Substitutions in a minibinder against a DUF177 domain-containing protein

The target is a DUF177 domain-containing protein from Thermodesulfobium: MRVDVSQILDDVGSSIRIKTQEAAQFDEPSLEFCSPIDFDLTLTNVGKAILVQGKIKGTLVMECAICLNKFKQKIEFELNDEFVKGKPNEDQFAIHGKEIDLSELLRQEFLLWFPMKPVCVLCREDIKEVNISGSTKKASF

The starting binder has 67 residues: MDEMYEERFDAYYKRIRRKLRRAGLEDSEKYKKAERIFKIFRVILKKYPSPRIFEYFIKFLKKFLRQ

Here is the predicted structure of the unmutated complex.
Amino acid sequence: MRVDVSQILDDVGSSIRIKTQEAAQFDEPSLEFCSPIDFDLTLTNVGKAILVQGKIKGTLVMECAICLNKFKQKIEFELNDEFVKGKPNEDQFAIHGKEIDLSELLRQEFLLWFPMKPVCVLCREDIKEVNISGSTKKASF
Amino acid sequence: MDEMYEERFDAYYKRIRRKLRRAGLEDSEKYKKAERIFKIFRVILKKYPSPRIFEYFIKFLKKFLRQ
Repeated sequence: MRVDVSQILDDVGSSIRIKTQEAAQFDEPSLEFCSPIDFDLTLTNVGKAILVQGKIKGTLVMECAICLNKFKQKIEFELNDEFVKGKPNEDQFAIHGKEIDLSELLRQEFLLWFPMKPVCVLCREDIKEVNISGSTKKASF
Repeated sequence: MDEMYEERFDAYYKRIRRKLRRAGLEDSEKYKKAERIFKIFRVILKKYPSPRIFEYFIKFLKKFLRQ
């Protein structure tokens, strides 16, 4: 997903809000989306970077680790990351011209929020104490 | 071997590196030590991909970085 930031790029402290739906634009075999990704983001020029903050929602097809049936699971999380102006280090995201590309950031975050052991609703009700994953719990530092 | 654990660990560490750089801590001894720890953990996860090992490594790095 590419976002035009030309309106804020030269105006430190300015921001834009992006509320839209788009299909995933990254190739990740572990992530099977069954609907477009929902974006509700605020992009802010913080001087040396564009700060990306807001909510992401995606619905994915998963395989239950207990019954092996496929099921749909919504993953919701917040973004809080920066796209740097100038030359990025190995792990930094950069602004390209007047755009940012959220694709790699989204790939990384969906991988981190994907449950370690997906369990469908029916199997989850049978195993109340084992639910360590598959929740919408926010990842933190 | 489940490739997802290795890629998740890489994604987690990339997020941590960006947060440390944003805080101005990329040249600190803590950051340098975290980099060495990550490299060791990544090698172990490549050999022994396990959700339990992955969770231990994440918890260890979180605790280390908070000190």

Every structure and every effect on binding described here is a computational prediction, and none has been measured.

1. The starting binder is the reference, the best design so far, against which a step is judged. We begin with Arg15Tyr in its first helix, where the arginine forms a salt bridge with target Glu109. Predicted binding is sharply reduced, and the binder cannot be placed reliably. Tyrosine is neutral, so the lost charge pairing is a likely cause.

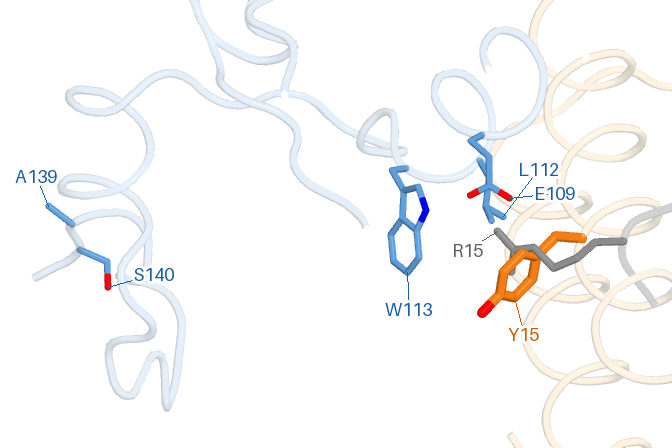
Arg15Tyr, with the old side chain gray, the new one orange, and target residues including Glu109, Leu112 and Trp113 blue. The close-ups each come from a single predicted structure, whose polar contacts are dashed; the text counts only contacts that most of the models share.

2. Arg8Glu reverses a charge in the same helix. Arg8 hydrogen-bonds to the backbone of target Leu111 and Phe114 and lies against both, as well as Met116. The variant ranks far lower, with no dependable binding mode. Glutamate cannot donate those bonds, and its charge probably suits this nonpolar patch poorly.

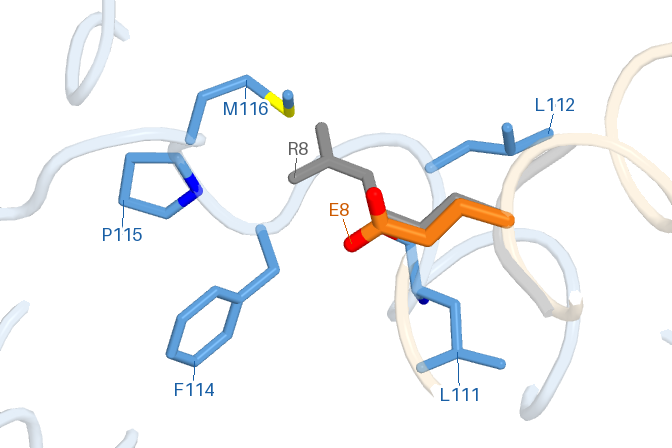
Arg8Glu, overlaid on the earlier pose, with target Leu111, Phe114 and Met116.

3. Lys14Leu replaces a first-helix lysine that rests against target Asp91. This design is predicted to bind more tightly and becomes the reference. Leucine touches the same aspartate, so the contacts do not explain the gain, though it may help stabilize the helix.

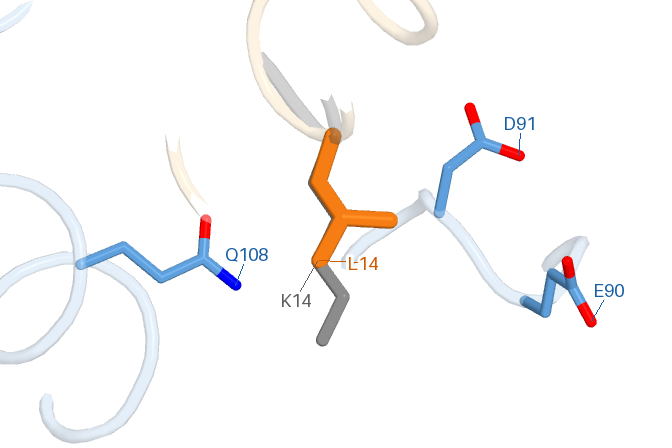
Lys14Leu beside target Glu90, Asp91 and Gln108.

4. Next comes Arg8Met, at an arginine that now hydrogen-bonds to the target backbone at Leu111, Phe114 and Pro115. Predicted binding is essentially unchanged, and Arg8 stays. Methionine gives up those bonds but lies against target Leu111 and Met116, suggesting that nonpolar contact can stand in for them.

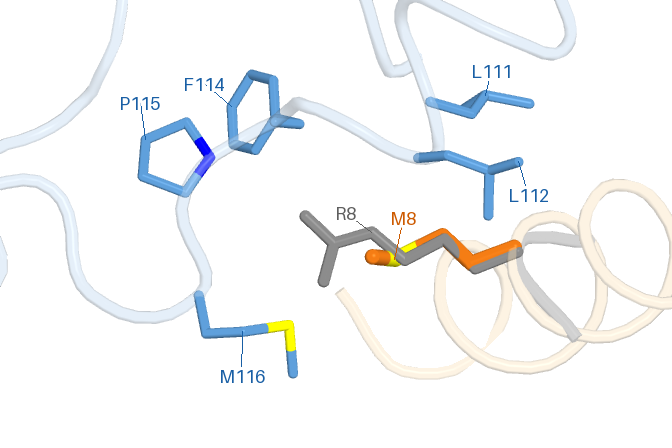
Arg8Met with target Leu111, Phe114, Pro115 and Met116.

5. This step combines Glu7Gln, Arg8Glu and Arg17Asp in the first helix. Glu7 sits near target Glu28, Arg8 meets the nonpolar patch, and Arg17 pairs with target Asp91. The combination scores far below the reference and yields no trustworthy complex. Arg8Glu did as much alone, so we cannot judge the other two substitutions.

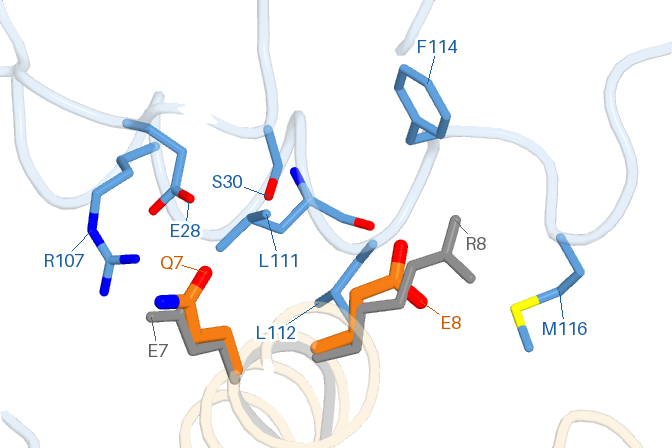
Arg8Glu and Glu7Gln, overlaid on the earlier pose, with target Glu28, Arg107 and Leu111.

6. Ala11Val, Arg18Asp and Arg21Tyr also fall in the first helix. Ala11 touches target Gln108 and Leu112, while Arg18 and Arg21 form salt bridges with target Asp81 and Asp91, respectively. The result is expected to be a much weaker binder, and its placement is uncertain. Removing arginines and adding an acid beside acidic target residues is plausibly costly, but this step isolates no single cause.

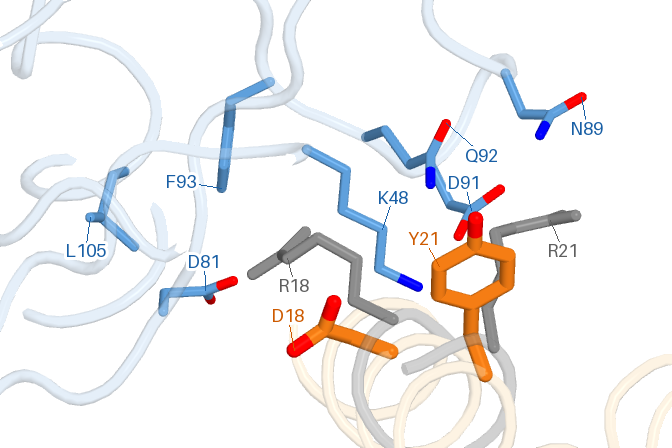
Arg18Asp and Arg21Tyr, overlaid on the earlier pose, with target Asp81, Asn89, Asp91 and Gln92.

7. Glu7Tyr removes the binder's negative charge next to target Glu28. The design ranks lower than the reference. Tyrosine only grazes target Glu28 and Leu111, so the ring seems to find little to hold, and removing the like charge is apparently not enough.

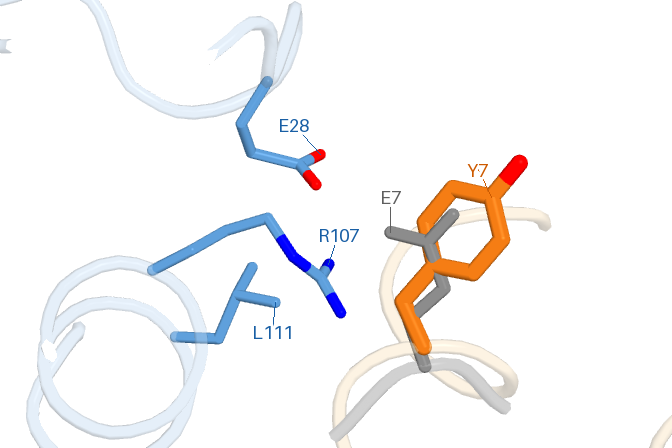
Glu7Tyr with target Glu28, Arg107 and Leu111.

8. With Arg18Tyr we change a residue that sits among target Asp81, Asp91, Gln92 and Phe93. It pairs with Asp81 and hydrogen-bonds to the target's Gln108 and Asp91 backbone. Predicted binding is greatly reduced, and no reliable arrangement emerges. A rigid, neutral ring probably cannot reproduce this polar network.

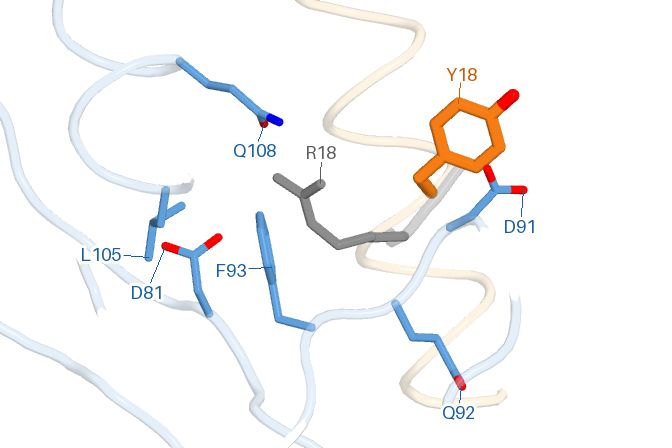
Arg18Tyr among target Asp81, Asp91, Phe93 and Gln108.

9. Now take Ala11Leu, Tyr12Val and Leu14Glu together. Ala11 lies against target Gln108 and Leu112, Tyr12 brushes that same leucine, and Leu14 touches target Asp91. The variant is predicted to bind far more weakly, with no convincing placement. Crowding at position 11 or repulsion between the new glutamate and target Asp91 could contribute, but the effects cannot be separated.

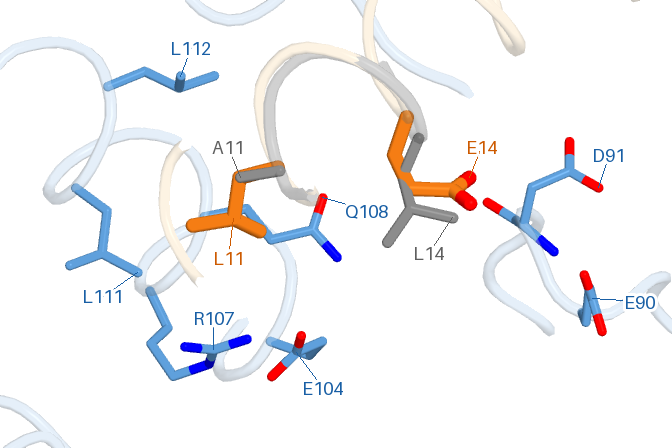
Ala11Leu and Leu14Glu, overlaid on the earlier pose, with target Asp91, Gln108 and Leu112.

10. Arg18Leu puts a nonpolar side chain where arginine links target Asp81, Asp91 and Gln108. It scores far below the reference, leaving the complex poorly defined. Leucine favors helices but offers neither charge nor side-chain hydrogen bonds, which this site appears to need.

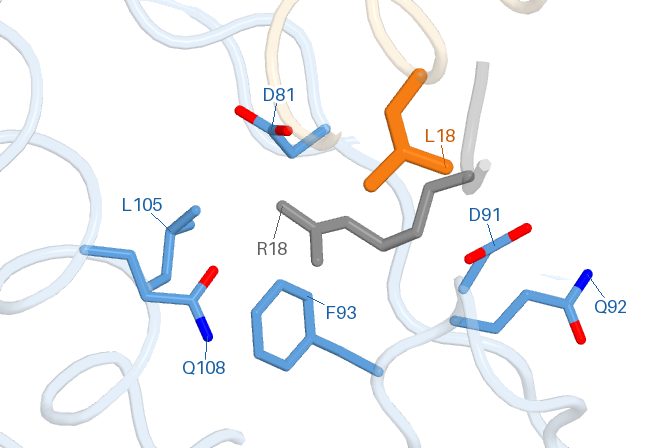
Arg18Leu among target Asp81, Asp91, Phe93 and Gln108.

11. Ala11Val, on its own, enlarges the small residue facing target Gln108 and Leu112. It ranks about level with the reference, which keeps alanine. Valine touches the same partners, while binder Arg8 loses its packing against target Leu111. The drop in step 6 therefore probably came from one or both arginine substitutions.

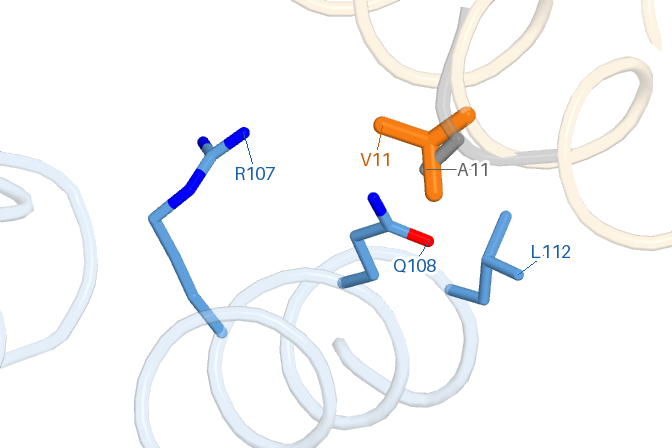
Ala11Val with target Arg107, Gln108 and Leu112.

12. Arg15Leu replaces the arginine that pairs with target Glu109 and, in this reference, also leans on target Leu112. The design is expected to be a far weaker binder and cannot be positioned with confidence. As with tyrosine, nonpolar surface seems no substitute for the salt bridge.

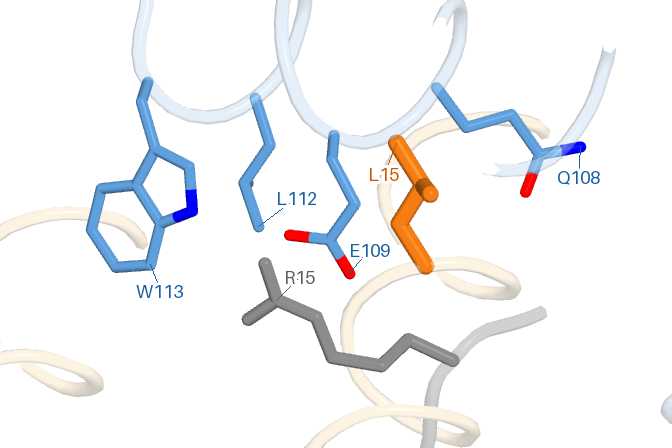
Arg15Leu with target Glu109, Leu112 and Trp113.

13. Glu7Arg reverses the binder's charge beside target Glu28. Predicted binding is improved, making this the new reference. Arginine lies along Glu28 and forms a salt bridge with it, and turning repulsion into attraction likely outweighs the nearby positive charge of target Arg107. Elsewhere, binder Leu14 and Glu55 gain contact with target Gln108 and Met116, respectively.

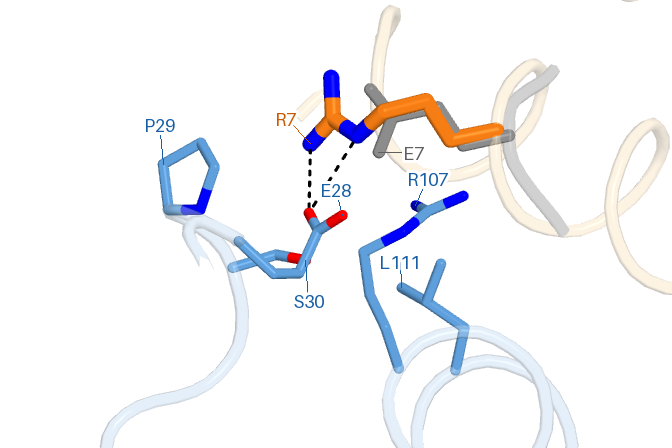
Glu7Arg with target Glu28, Ser30 and Arg107.

14. Tyr5Lys, Arg7Tyr and Phe54Val come as a group. Tyr5 in the first helix and Phe54 in the third both touch target Met116, and Arg7 pairs with target Glu28. The variant ranks far lower, without a credible binding mode. Losing the aromatic cover on Met116, the salt bridge, or both may be responsible.

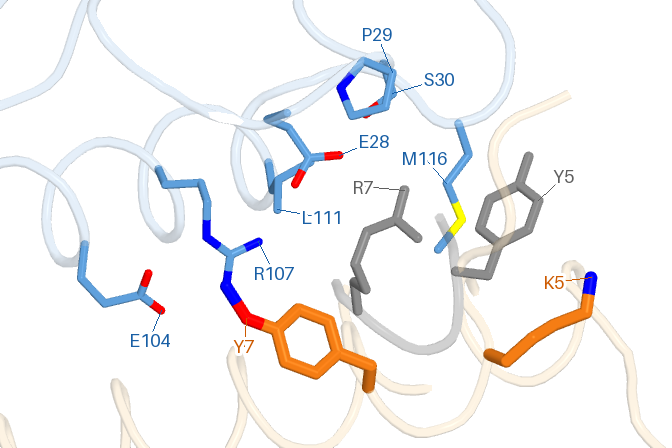
Arg7Tyr and Tyr5Lys with target Glu28, Arg107 and Met116.

15. Arg21Met alters a residue that rests on target Asn89 and Gln92 and pairs with target Asp91. This design is predicted to bind much more weakly, and its position on the target is unclear. Methionine keeps a long, flexible chain, which points to the charged tip as the important part.

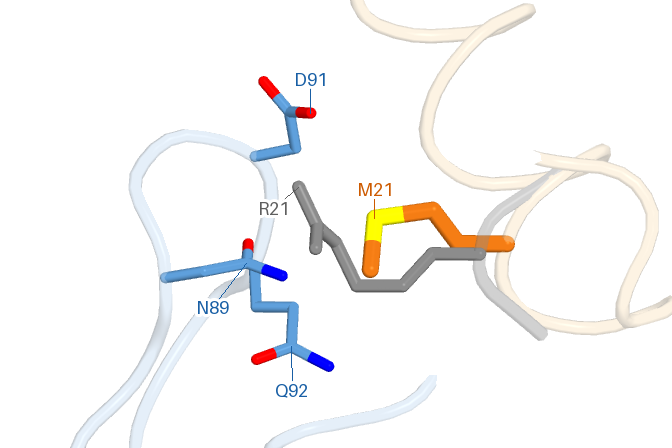
Arg21Met with target Asn89, Asp91 and Gln92.

16. One position along, Arg22Glu replaces an arginine that pairs with target Glu82 and hydrogen-bonds to the backbone of target Asn80. It scores below the reference. The glutamate still touches Glu82, presumably with repulsion. Binder Lys19 picks up target Asn80 and Asp81, but binder Arg17 and Arg18 lose their salt bridges to target Asp91 and Asp81.

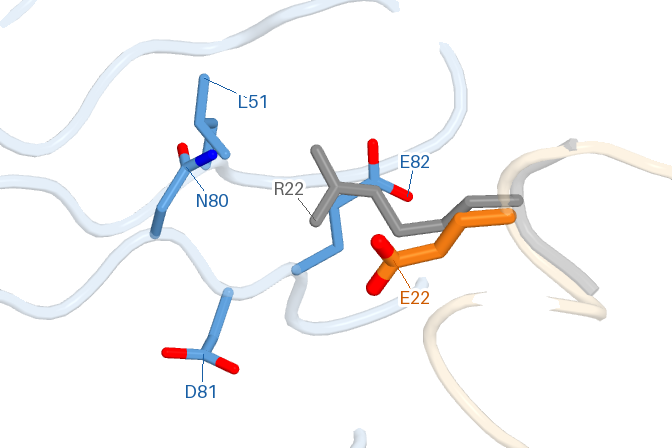
Arg22Glu with target Asn80, Asp81 and Glu82.

17. This step joins Met1Ser, Glu3Gly and Tyr12Arg. Met1 and Glu3, in the binder's opening loop, make no lasting target contact, and Tyr12 only skims target Leu112. The design ranks higher, and all three substitutions enter the reference. Arg12 settles against Leu112, the loop residues remain free, and the Leu14 and Glu55 contacts gained in step 13 disappear. Closer packing or a more positive charge near an acidic surface may help, but no substitution can be credited alone.

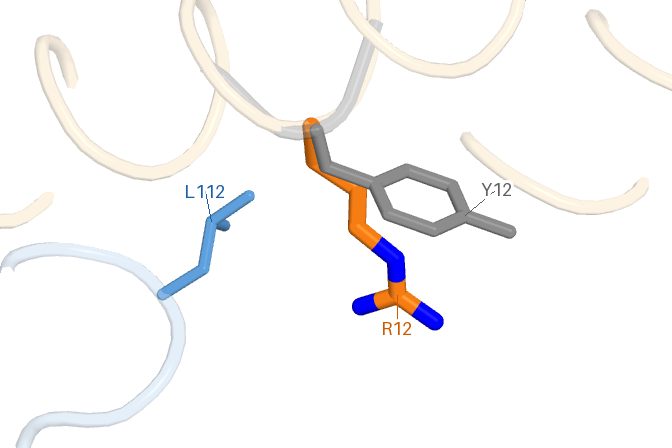
Tyr12Arg beside target Leu112.

18. Arg7Gln neutralizes a side chain that pairs with target Glu28, hydrogen-bonds to target Ser30 and lies near target Arg107. Predicted binding is reduced, so Arg7 stays. Glutamine hydrogen-bonds to Arg107 instead, which apparently does not repay the lost interactions.

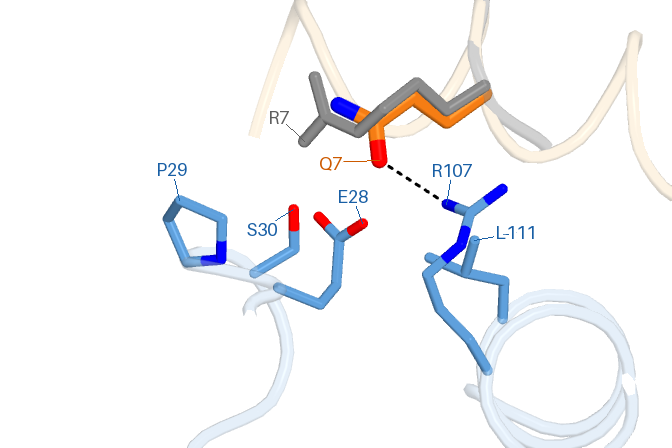
Arg7Gln with target Glu28, Ser30 and Arg107.

19. Arg15Lys exchanges one positive residue for another at the salt bridge with target Glu109. The variant is expected to be a weaker binder and is set aside. Lysine keeps the bridge, although binder Arg22 loses a hydrogen bond to target Asn80. Arginine's reach and broad, flat tip may matter as well as its charge.

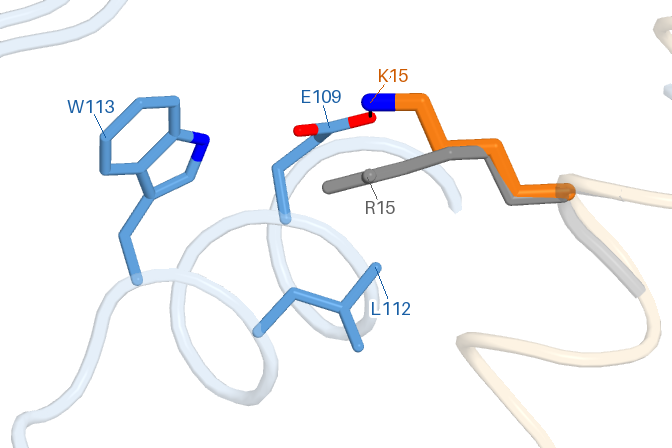
Arg15Lys with target Glu109, Leu112 and Trp113.

The best design overall carries Met1Ser, Glu3Gly, Glu7Arg, Tyr12Arg and Lys14Leu. It is predicted to bind much more tightly than the start, with a confidently modelled interface. Its sequence is: SDGMYERRFDARYLRIRRKLRRAGLEDSEKYKKAERIFKIFRVILKKYPSPRIFEYFIKFLKKFLRQ

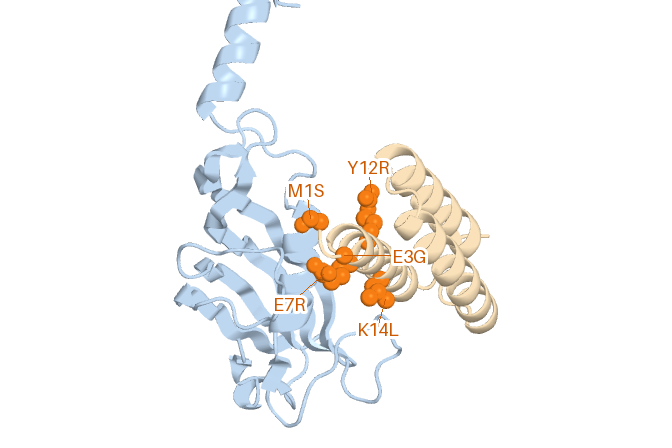
The final complex, with the target pale blue, the binder pale orange, and side chains that differ from the start as orange spheres.

For this target, the predictions favor a first helix that presents arginines to acidic residues. Binder Arg15, Arg18 and Arg21 carry the interface, pairing with target Glu109, Asp81 and Asp91, respectively, and even lysine falls short at position 15. Binder Arg7 and Arg22 add salt bridges to target Glu28 and Glu82.

The target's nonpolar patch around Leu111, Phe114 and Met116 is covered by binder Met4, Tyr5 and Arg8, and position 8 appears to need a long side chain, either arginine or methionine. Binder position 11 accepts alanine or valine, and leucine is favored over lysine at 14. Arginine at 12 is supported only together with the loop substitutions.

The predictions argue against acids at binder positions 8 and 22, against tyrosine or glutamine in place of arginine at 7, and against trading the arginines at 15, 18 or 21 for hydrophobic side chains.